The target was a GNAT family N-acetyltransferase from Clostridium perfringens. Its site combined a helix near the N-terminus, the loop after it, several strands with hydrophobic side chains, and an acidic turn.

Target sequence: ETVSKEYKDSVLELSERDFNPLKIIFFKEKDKIIGFATYIIYIDESGKSIILEYCINKEFRNKGLGKIAYSKLQEKMIKEGAKTIELTPTNKRNELFWKYNGFSNTRIFLQDGRTLLIKKLR

The starting binder was a nanobody: DVQLQASGGGSVQAGGSLRLSCVASQNLSIFIDVGWYRQVPGSQRERVALIVLKLTLYAGSVEGRFTISRDNAKNSIYLQMNNLKPEDSAVYYCRAQSKDLYWGQGTQVTVSS

A model of the two together, with the target as the first chain:
């Protein structure tokens, strides 16, 4: 029993649910996994969605792959019914990445001082 | 089978405060998504506040005035509502999701001007 056990078990439970499932997707280039993302689309809330994690492996960063991977993720989420995407960046460089991909401030700040960003997909 | 019991609604003058509570019949810690939603007759139920994993989200209309919290030791989800406005009048429902989605029975909030 560890501090991370509850979090790990919770992620597995979300990925197993049929209603508003937690989706996990891996990004590949030339058969190498370069990153992953996790997200939820709330179909019962008109396609509001959240990207919970978005990670490009360190060895593949700064090669333009993050933008390409996001573009593919966005198209997949649109096909799955997403109408908006919300997320919170992990740091300032990450925030610039999301804004470059069309995300905007919501003028809402989380309790820890991070901003909530949103993108409307249609 | 999980049951959610919502309470704390009532009538209040504009500018007042209310605290809603929702008690789960099982260990709340297994629910990753917990939230409060509200419904006015003739409209669809809308999200007011949501905790999902380590994120907390609010509807823009309530940001800065409402606070959602959870206390796993008490199997409870709370909504502190401050500076209430007449447009906040609605039936409020708590919601929790693990494998299945569960709703409370709702509690009426009425804000008079």
């Amino acid at each position: 029993e560890t501090v991370s056990k509850e979090y790990k078990d919770s992620v597995l439970e979300l990925s197993e649910r049929d209603f508003n499932p937690l989706k996990i997707i891996f990004f590949k280039e030339k058969d190498k996994i370069i990153g992953f993302a996790t997200y939820i689309i709330y179909i019962d809330e008109s396609g509001k969605s959240i990207i919970l994690e978005y990670c490009i492996n360190k060895e593949f960063r700064n090669k333009g792959l993050g933008k390409i991977a996001y573009s593919k993720l966005q198209e997949k989420m649109i096909k799955e019914g997403a109408k908006t995407i919300e997320l919170t960046p992990t740091n300032k460089r990450n925030e610039l990445f999301w804004k470059y991909n069309g995300f905007s401030n919501t003028r809402i700040f989380l309790q820890d001082g991070r901003t909530l960003l949103i993108k409307k997909l249609r | 089978d999980v049951q959610l019991q919502a309470s704390g609604g009532g009538s209040v003058q504009a500018g007042g405060s209310l605290r809603l509570s929702c008690v789960a019949s099982q260990n709340l810690s297994i629910f990753i998504d917990v939230g409060w939603y509200r419904q006015v007759p003739g409209s669809q139920r809308e999200r007011v506040a949501l905790i999902v994993l380590k994120l907390t989200l609010y509807a823009g209309s309530v940001e800065g005035r409402f606070t959602i919290s959870r206390d796993n030791a008490k199997n409870s989800i709370y909504l502190q509502m401050n500076n209430l406005k007449p447009e906040d009048s609605a039936v409020y429902y708590c919601r929790a999701q693990s494998k299945d989605l569960y709703w409370g029975q709702g509690t009426q909030v009425t804000v008079s001007s």

Residues are numbered sequentially along each chain, not by an antibody scheme. Nothing here was measured: every structure and outcome is a prediction.

Step 1 was Y58N/Q97N. In the binder's CDR2, Y58 grazed target I108, while Q97 in CDR3 lay against target R17 and hydrogen-bonded to the F19 backbone. The modelled interaction got stronger, and this design became the current lead. N97 contacted target N20 and bonded to its backbone, binder L101 reached target D44, and N58 stayed peripheral. The contacts pointed toward position 97, though neither edit was tried alone.

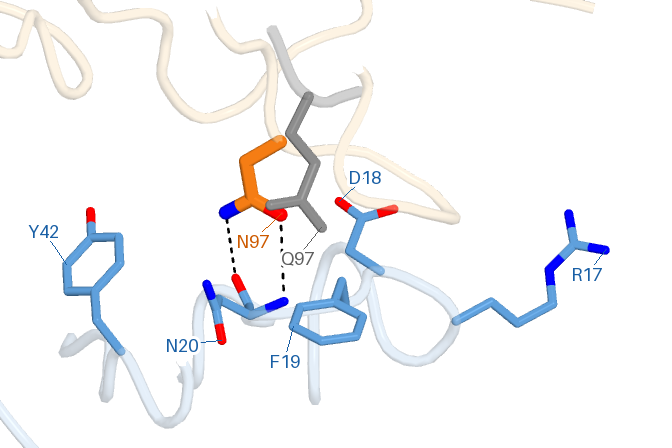
Q97N beside target R17, F19 and N20, with the old side chain gray, the new one orange and target residues blue. Here and below, any dashes link polar atoms that lie close in one sampled model; only those that persist from model to model count as bonds in the text.

Step 2, N97T/K99Y, changed that backbone-bonding asparagine and a lysine that skimmed target R17, D18 and F19. The pair was predicted to destabilize the complex. T97 rested on target F19 and Y99 on target R17, but these contacts apparently did not repay the lost bond to target N20 and the lost packing elsewhere.

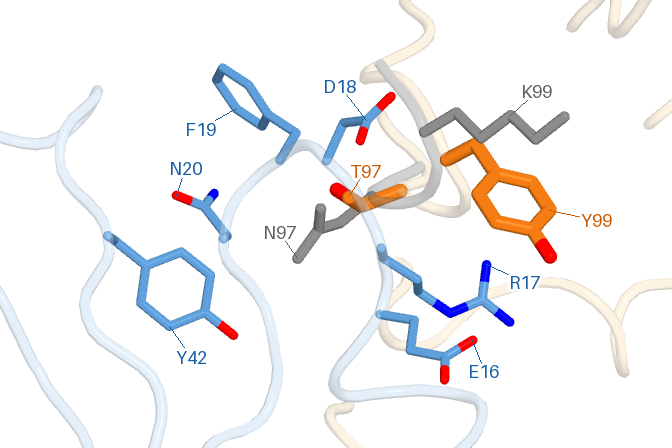
N97T/K99Y along target residues E16 to N20.

Step 3 tried I32N in CDR1, where the isoleucine touched target D18, P21 and L22. The modelled interaction was about as strong as before, so the current lead stood. N32 hydrogen-bonded to S10 and E13 on the target helix, and binder L53 moved from target L52 to Y7 and S10. Gains on the helix seemed to offset losses around the strands.

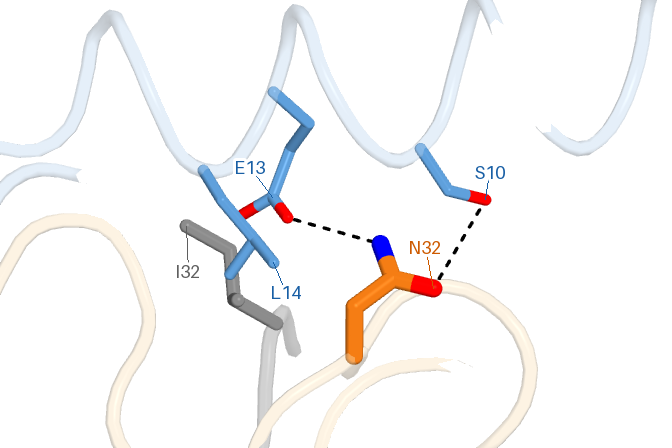
I32N near target S10, E13 and L14, with the old binder laid onto the new pose.

Step 4, L53T/N58H, replaced a leucine resting on target L52 and an asparagine brushing target I108 and Q111. The modelled interaction became much weaker. T53 hardly reached L52, H58 had no stable partner, and the backbone of binder I68 lost its bond to target Q111. Threonine may have been too short and polar for this hydrophobic spot, but either edit could have contributed.

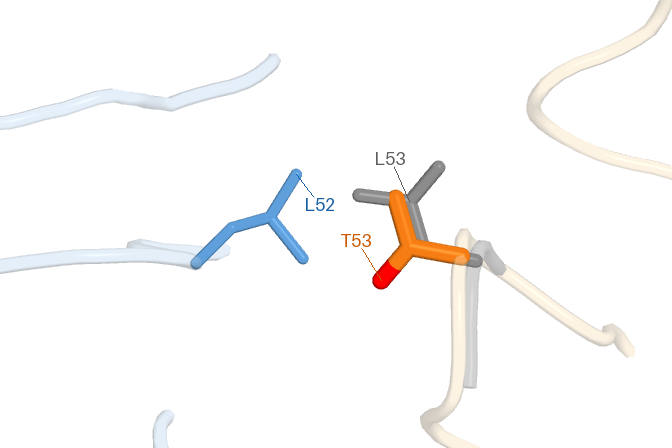
L53T next to target L52.

In step 5, L101I altered a CDR3 leucine lying against target F19 and D44. This was predicted to destabilize the complex. Isoleucine kept both partners, so the contacts did not explain the loss; branching nearer the backbone may have worsened the fit.

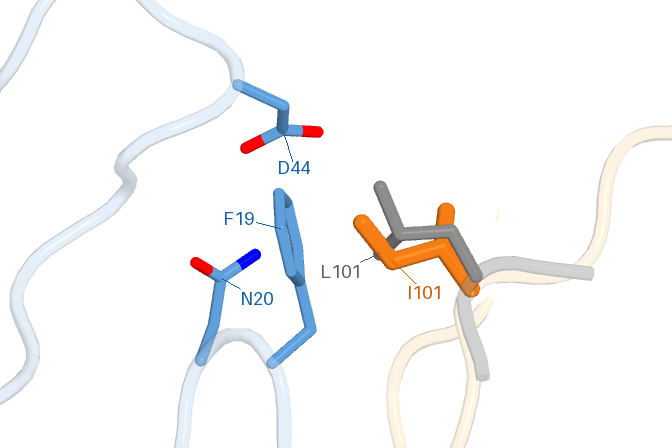
L101I with target F19, N20 and D44.

Step 6 was D33L/R95F. Binder D33 hydrogen-bonded to target Y42, and binder R95 formed salt bridges with the acidic turn, target D44 and E45. The predicted complex was greatly destabilized, and the binder could not be placed reliably. Neither hydrophobic replacement could supply those polar bonds, a likely cause.

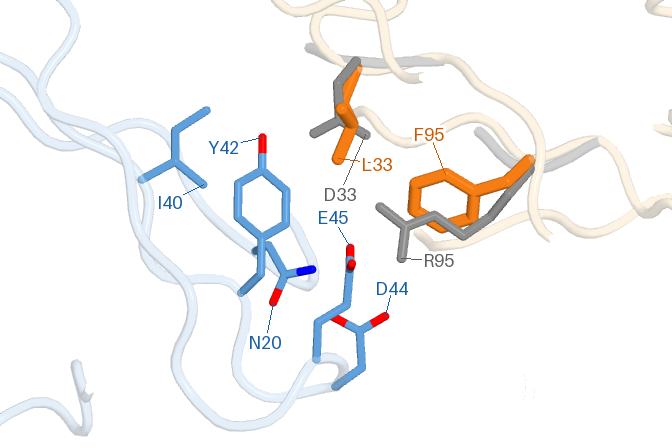
D33L/R95F laid onto the earlier pose, near target Y42, D44 and E45.

Step 7, I32T/L57I, revisited the isoleucine on target D18, P21 and L22, along with a leucine covering target I50, L110 and L116. Predicted stability was essentially unchanged, and neither edit was kept. T32 settled on target S10 and L14, while I57 retained target I50 and L110. As in step 3, a smaller polar residue at 32 appeared to trade one set of contacts for another.

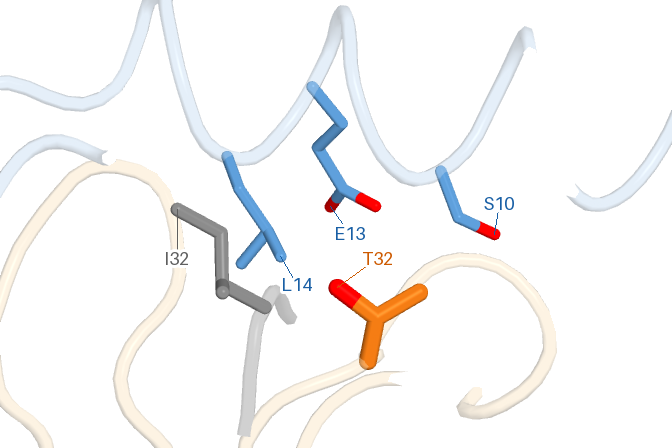
I32T near target S10, E13 and L14, with the old binder laid onto the new pose.

Step 8 introduced two aromatic rings, D33Y/L55F, replacing the aspartate bonded to target Y42 and a leucine touching target T88. The modelled interaction weakened sharply, leaving no dependable pose. Crowding at either site, or the missing carboxylate, could have been responsible.

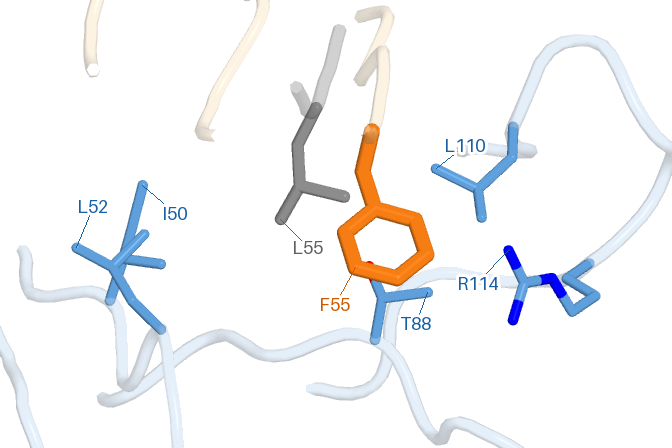
L55F among target I50, L52, T88 and L110.

Step 9, D33F/L101T, changed the same partner of target Y42 and the leucine on target F19 and D44. A large destabilization was predicted, with the binding geometry left uncertain. Phenylalanine could not reproduce the aspartate's hydrogen bond, and threonine probably offered F19 less hydrophobic surface.

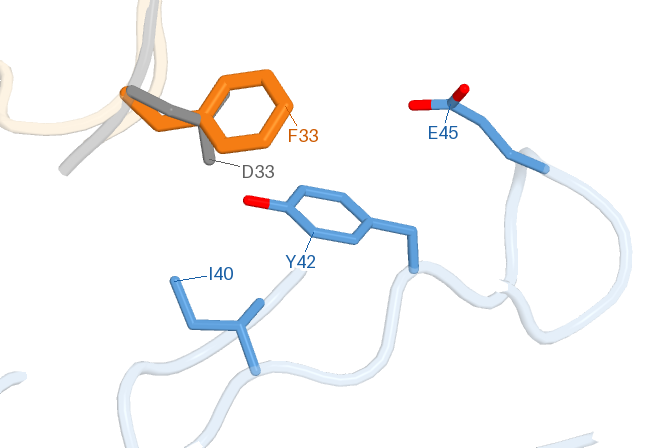
D33F laid onto the earlier pose, near target I40, Y42 and E45.

Step 10 made N97T alone, replacing the amide bonded to the target N20 backbone. The modelled interaction got weaker. T97 bonded to target R17 instead, and binder L101 lost target D44, as in step 2. That earlier loss therefore needed no help from K99Y, and asparagine's longer reach seemed to suit this loop better.

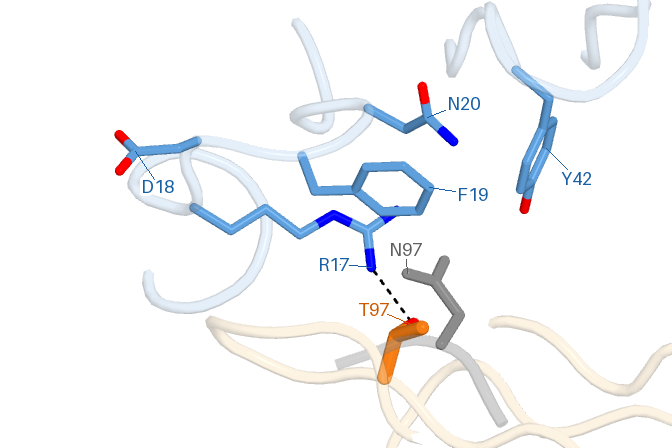
N97T beside target R17, F19 and N20.

Step 11 was T56N/R95F, at a threonine touching target Q111 and the arginine bridging target D44 and E45. The edits were predicted to destabilize the complex severely, and no trustworthy pose emerged. Sharing R95F with step 6 made the lost salt bridges a leading suspect.

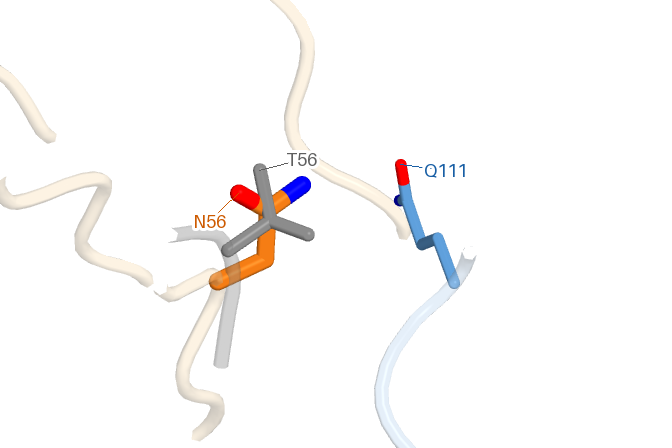
T56N next to target Q111.

Step 12 brought S98K/L101V. Binder S98 shared a backbone hydrogen bond with target F19, and L101 touched target F19 and D44. The result was a weaker modelled interaction. K98 only skimmed the target loop, and V101 kept F19 but lost D44, plausibly because valine is shorter.

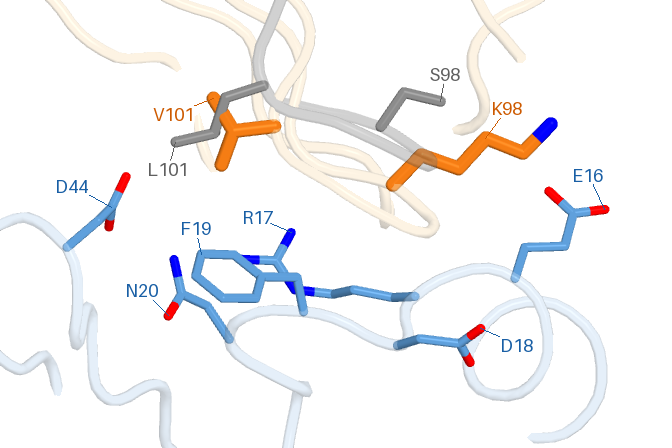
S98K/L101V around target R17, D18, F19 and D44.

Step 13, R95I/N97Y, changed the partners of the target's acidic turn and N20 backbone. The modelled interaction got far weaker. Y97 lay on target R17 and bonded to the F19 backbone, but I95 made no lasting contact and binder L101 lost both partners. Again, the acidic turn seemed to need a positive charge opposite it.

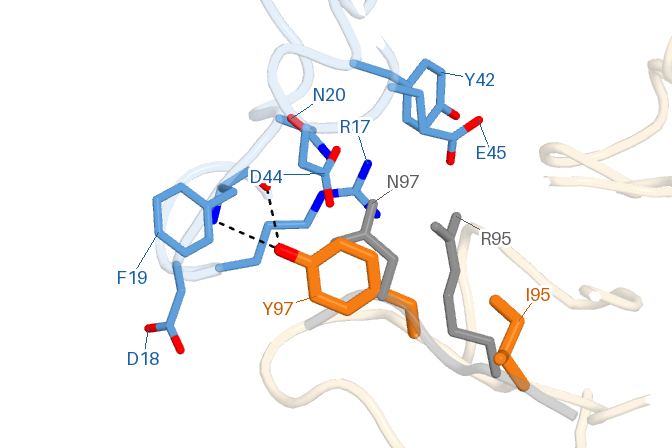
R95I/N97Y with target R17, F19, N20, D44 and E45.

Step 14 was I30R/I32N. Binder I30 had no consistent contact, while I32 touched target D18, P21 and L22. Together the edits were predicted to stabilize the complex, and both entered the current lead. R30 formed a salt bridge with target D9, and N32 bonded to target S10 and E13. Since I32N alone had been neutral with the same rearrangement, the new charge pair probably tipped the balance.

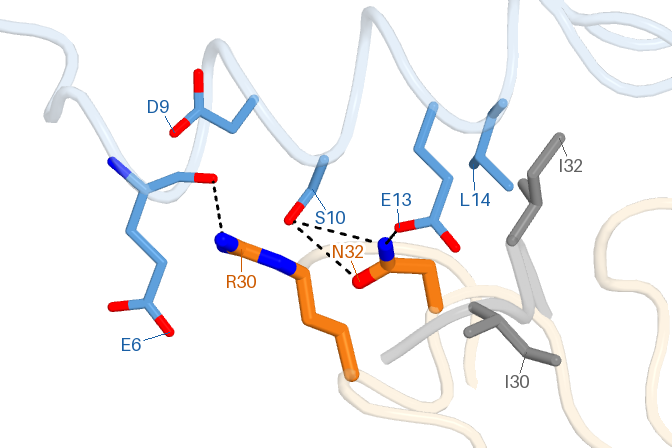
I30R/I32N by target D9, S10 and E13, with the old binder laid onto the new pose.

Step 15 tried D33R/L57P. Binder D33 now formed a salt bridge with target R17 besides bonding to Y42, and binder L57 covered target L110 and L116. Predicted stability fell steeply, with no reliable placement of the binder. Arginine would likely repel target R17, and proline may have distorted the CDR2 backbone.

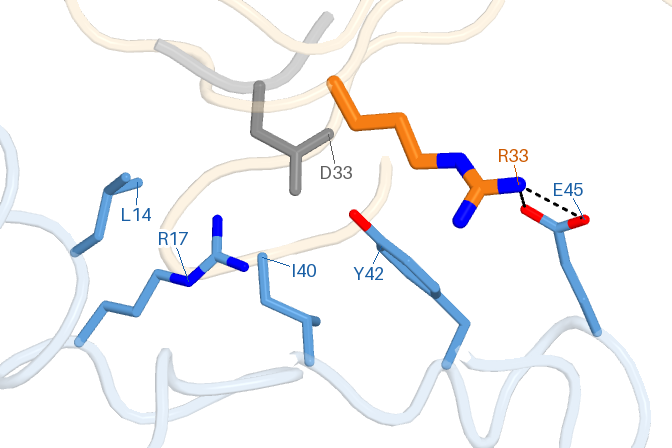
D33R near target L14, R17 and Y42.

Step 16, N58Y, restored the original tyrosine where asparagine lightly touched target I108 and F109. The modelled interaction strengthened, making this the current lead. Y58 lay against target Q111 and paired backbones with target F109. Binder G60 likewise bonded to target R107, binder S29 to target E13, and binder K54 formed a salt bridge with target E53, although a few other contacts were lost. The ring may have helped seat CDR2 along the target strand. This also hinted that Q97N drove step 1, though the surrounding design had since changed.

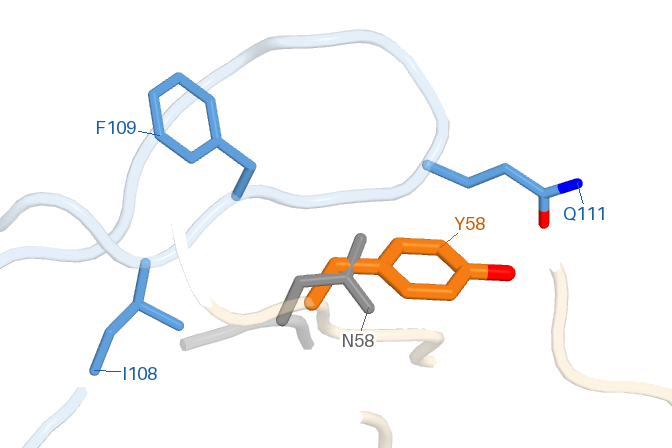
N58Y beside target I108, F109 and Q111.

That design was the best overall. It carried I30R/I32N/Q97N relative to the start, and its modelled interaction was far stronger, with a confidently predicted interface.

Final sequence: DVQLQASGGGSVQAGGSLRLSCVASQNLSRFNDVGWYRQVPGSQRERVALIVLKLTLYAGSVEGRFTISRDNAKNSIYLQMNNLKPEDSAVYYCRANSKDLYWGQGTQVTVSS

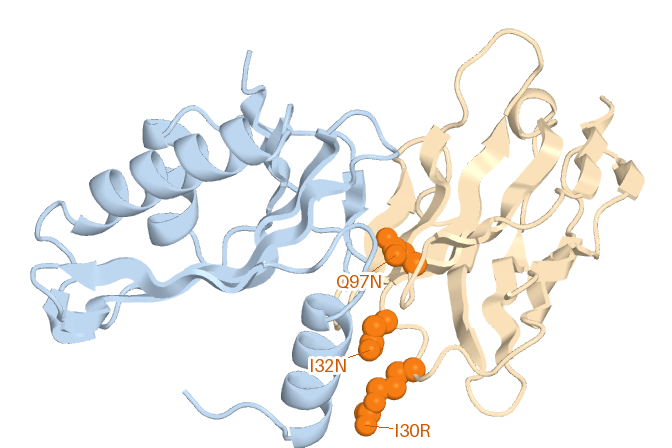
The whole final complex, with the target pale blue, the binder pale orange and the side chains of I30R/I32N/Q97N as orange spheres.

For this target, the predictions favored matched charges at the center: binder R95 against target D44 and E45, supported by framework Y37 and R47, and binder D33 against target R17 and Y42. They favored arginine at binder position 30 for target D9, alongside asparagine at 32 for the helix, and asparagine at 97 for the loop from target R17 to N20. Around these, they favored binder leucines at 53 for the helix, 57 for target L110 and L116, and 101 for target F19, with tyrosine at 58 beside target Q111.

The edits to avoid were bulky or positive replacements of binder D33 and hydrophobic replacements of R95. Every such design had a much weaker predicted interaction, as did the one with L53T, although each carried a second edit. The clearest single warnings were N97T and L101I, where even a conservative swap weakened the modelled interaction.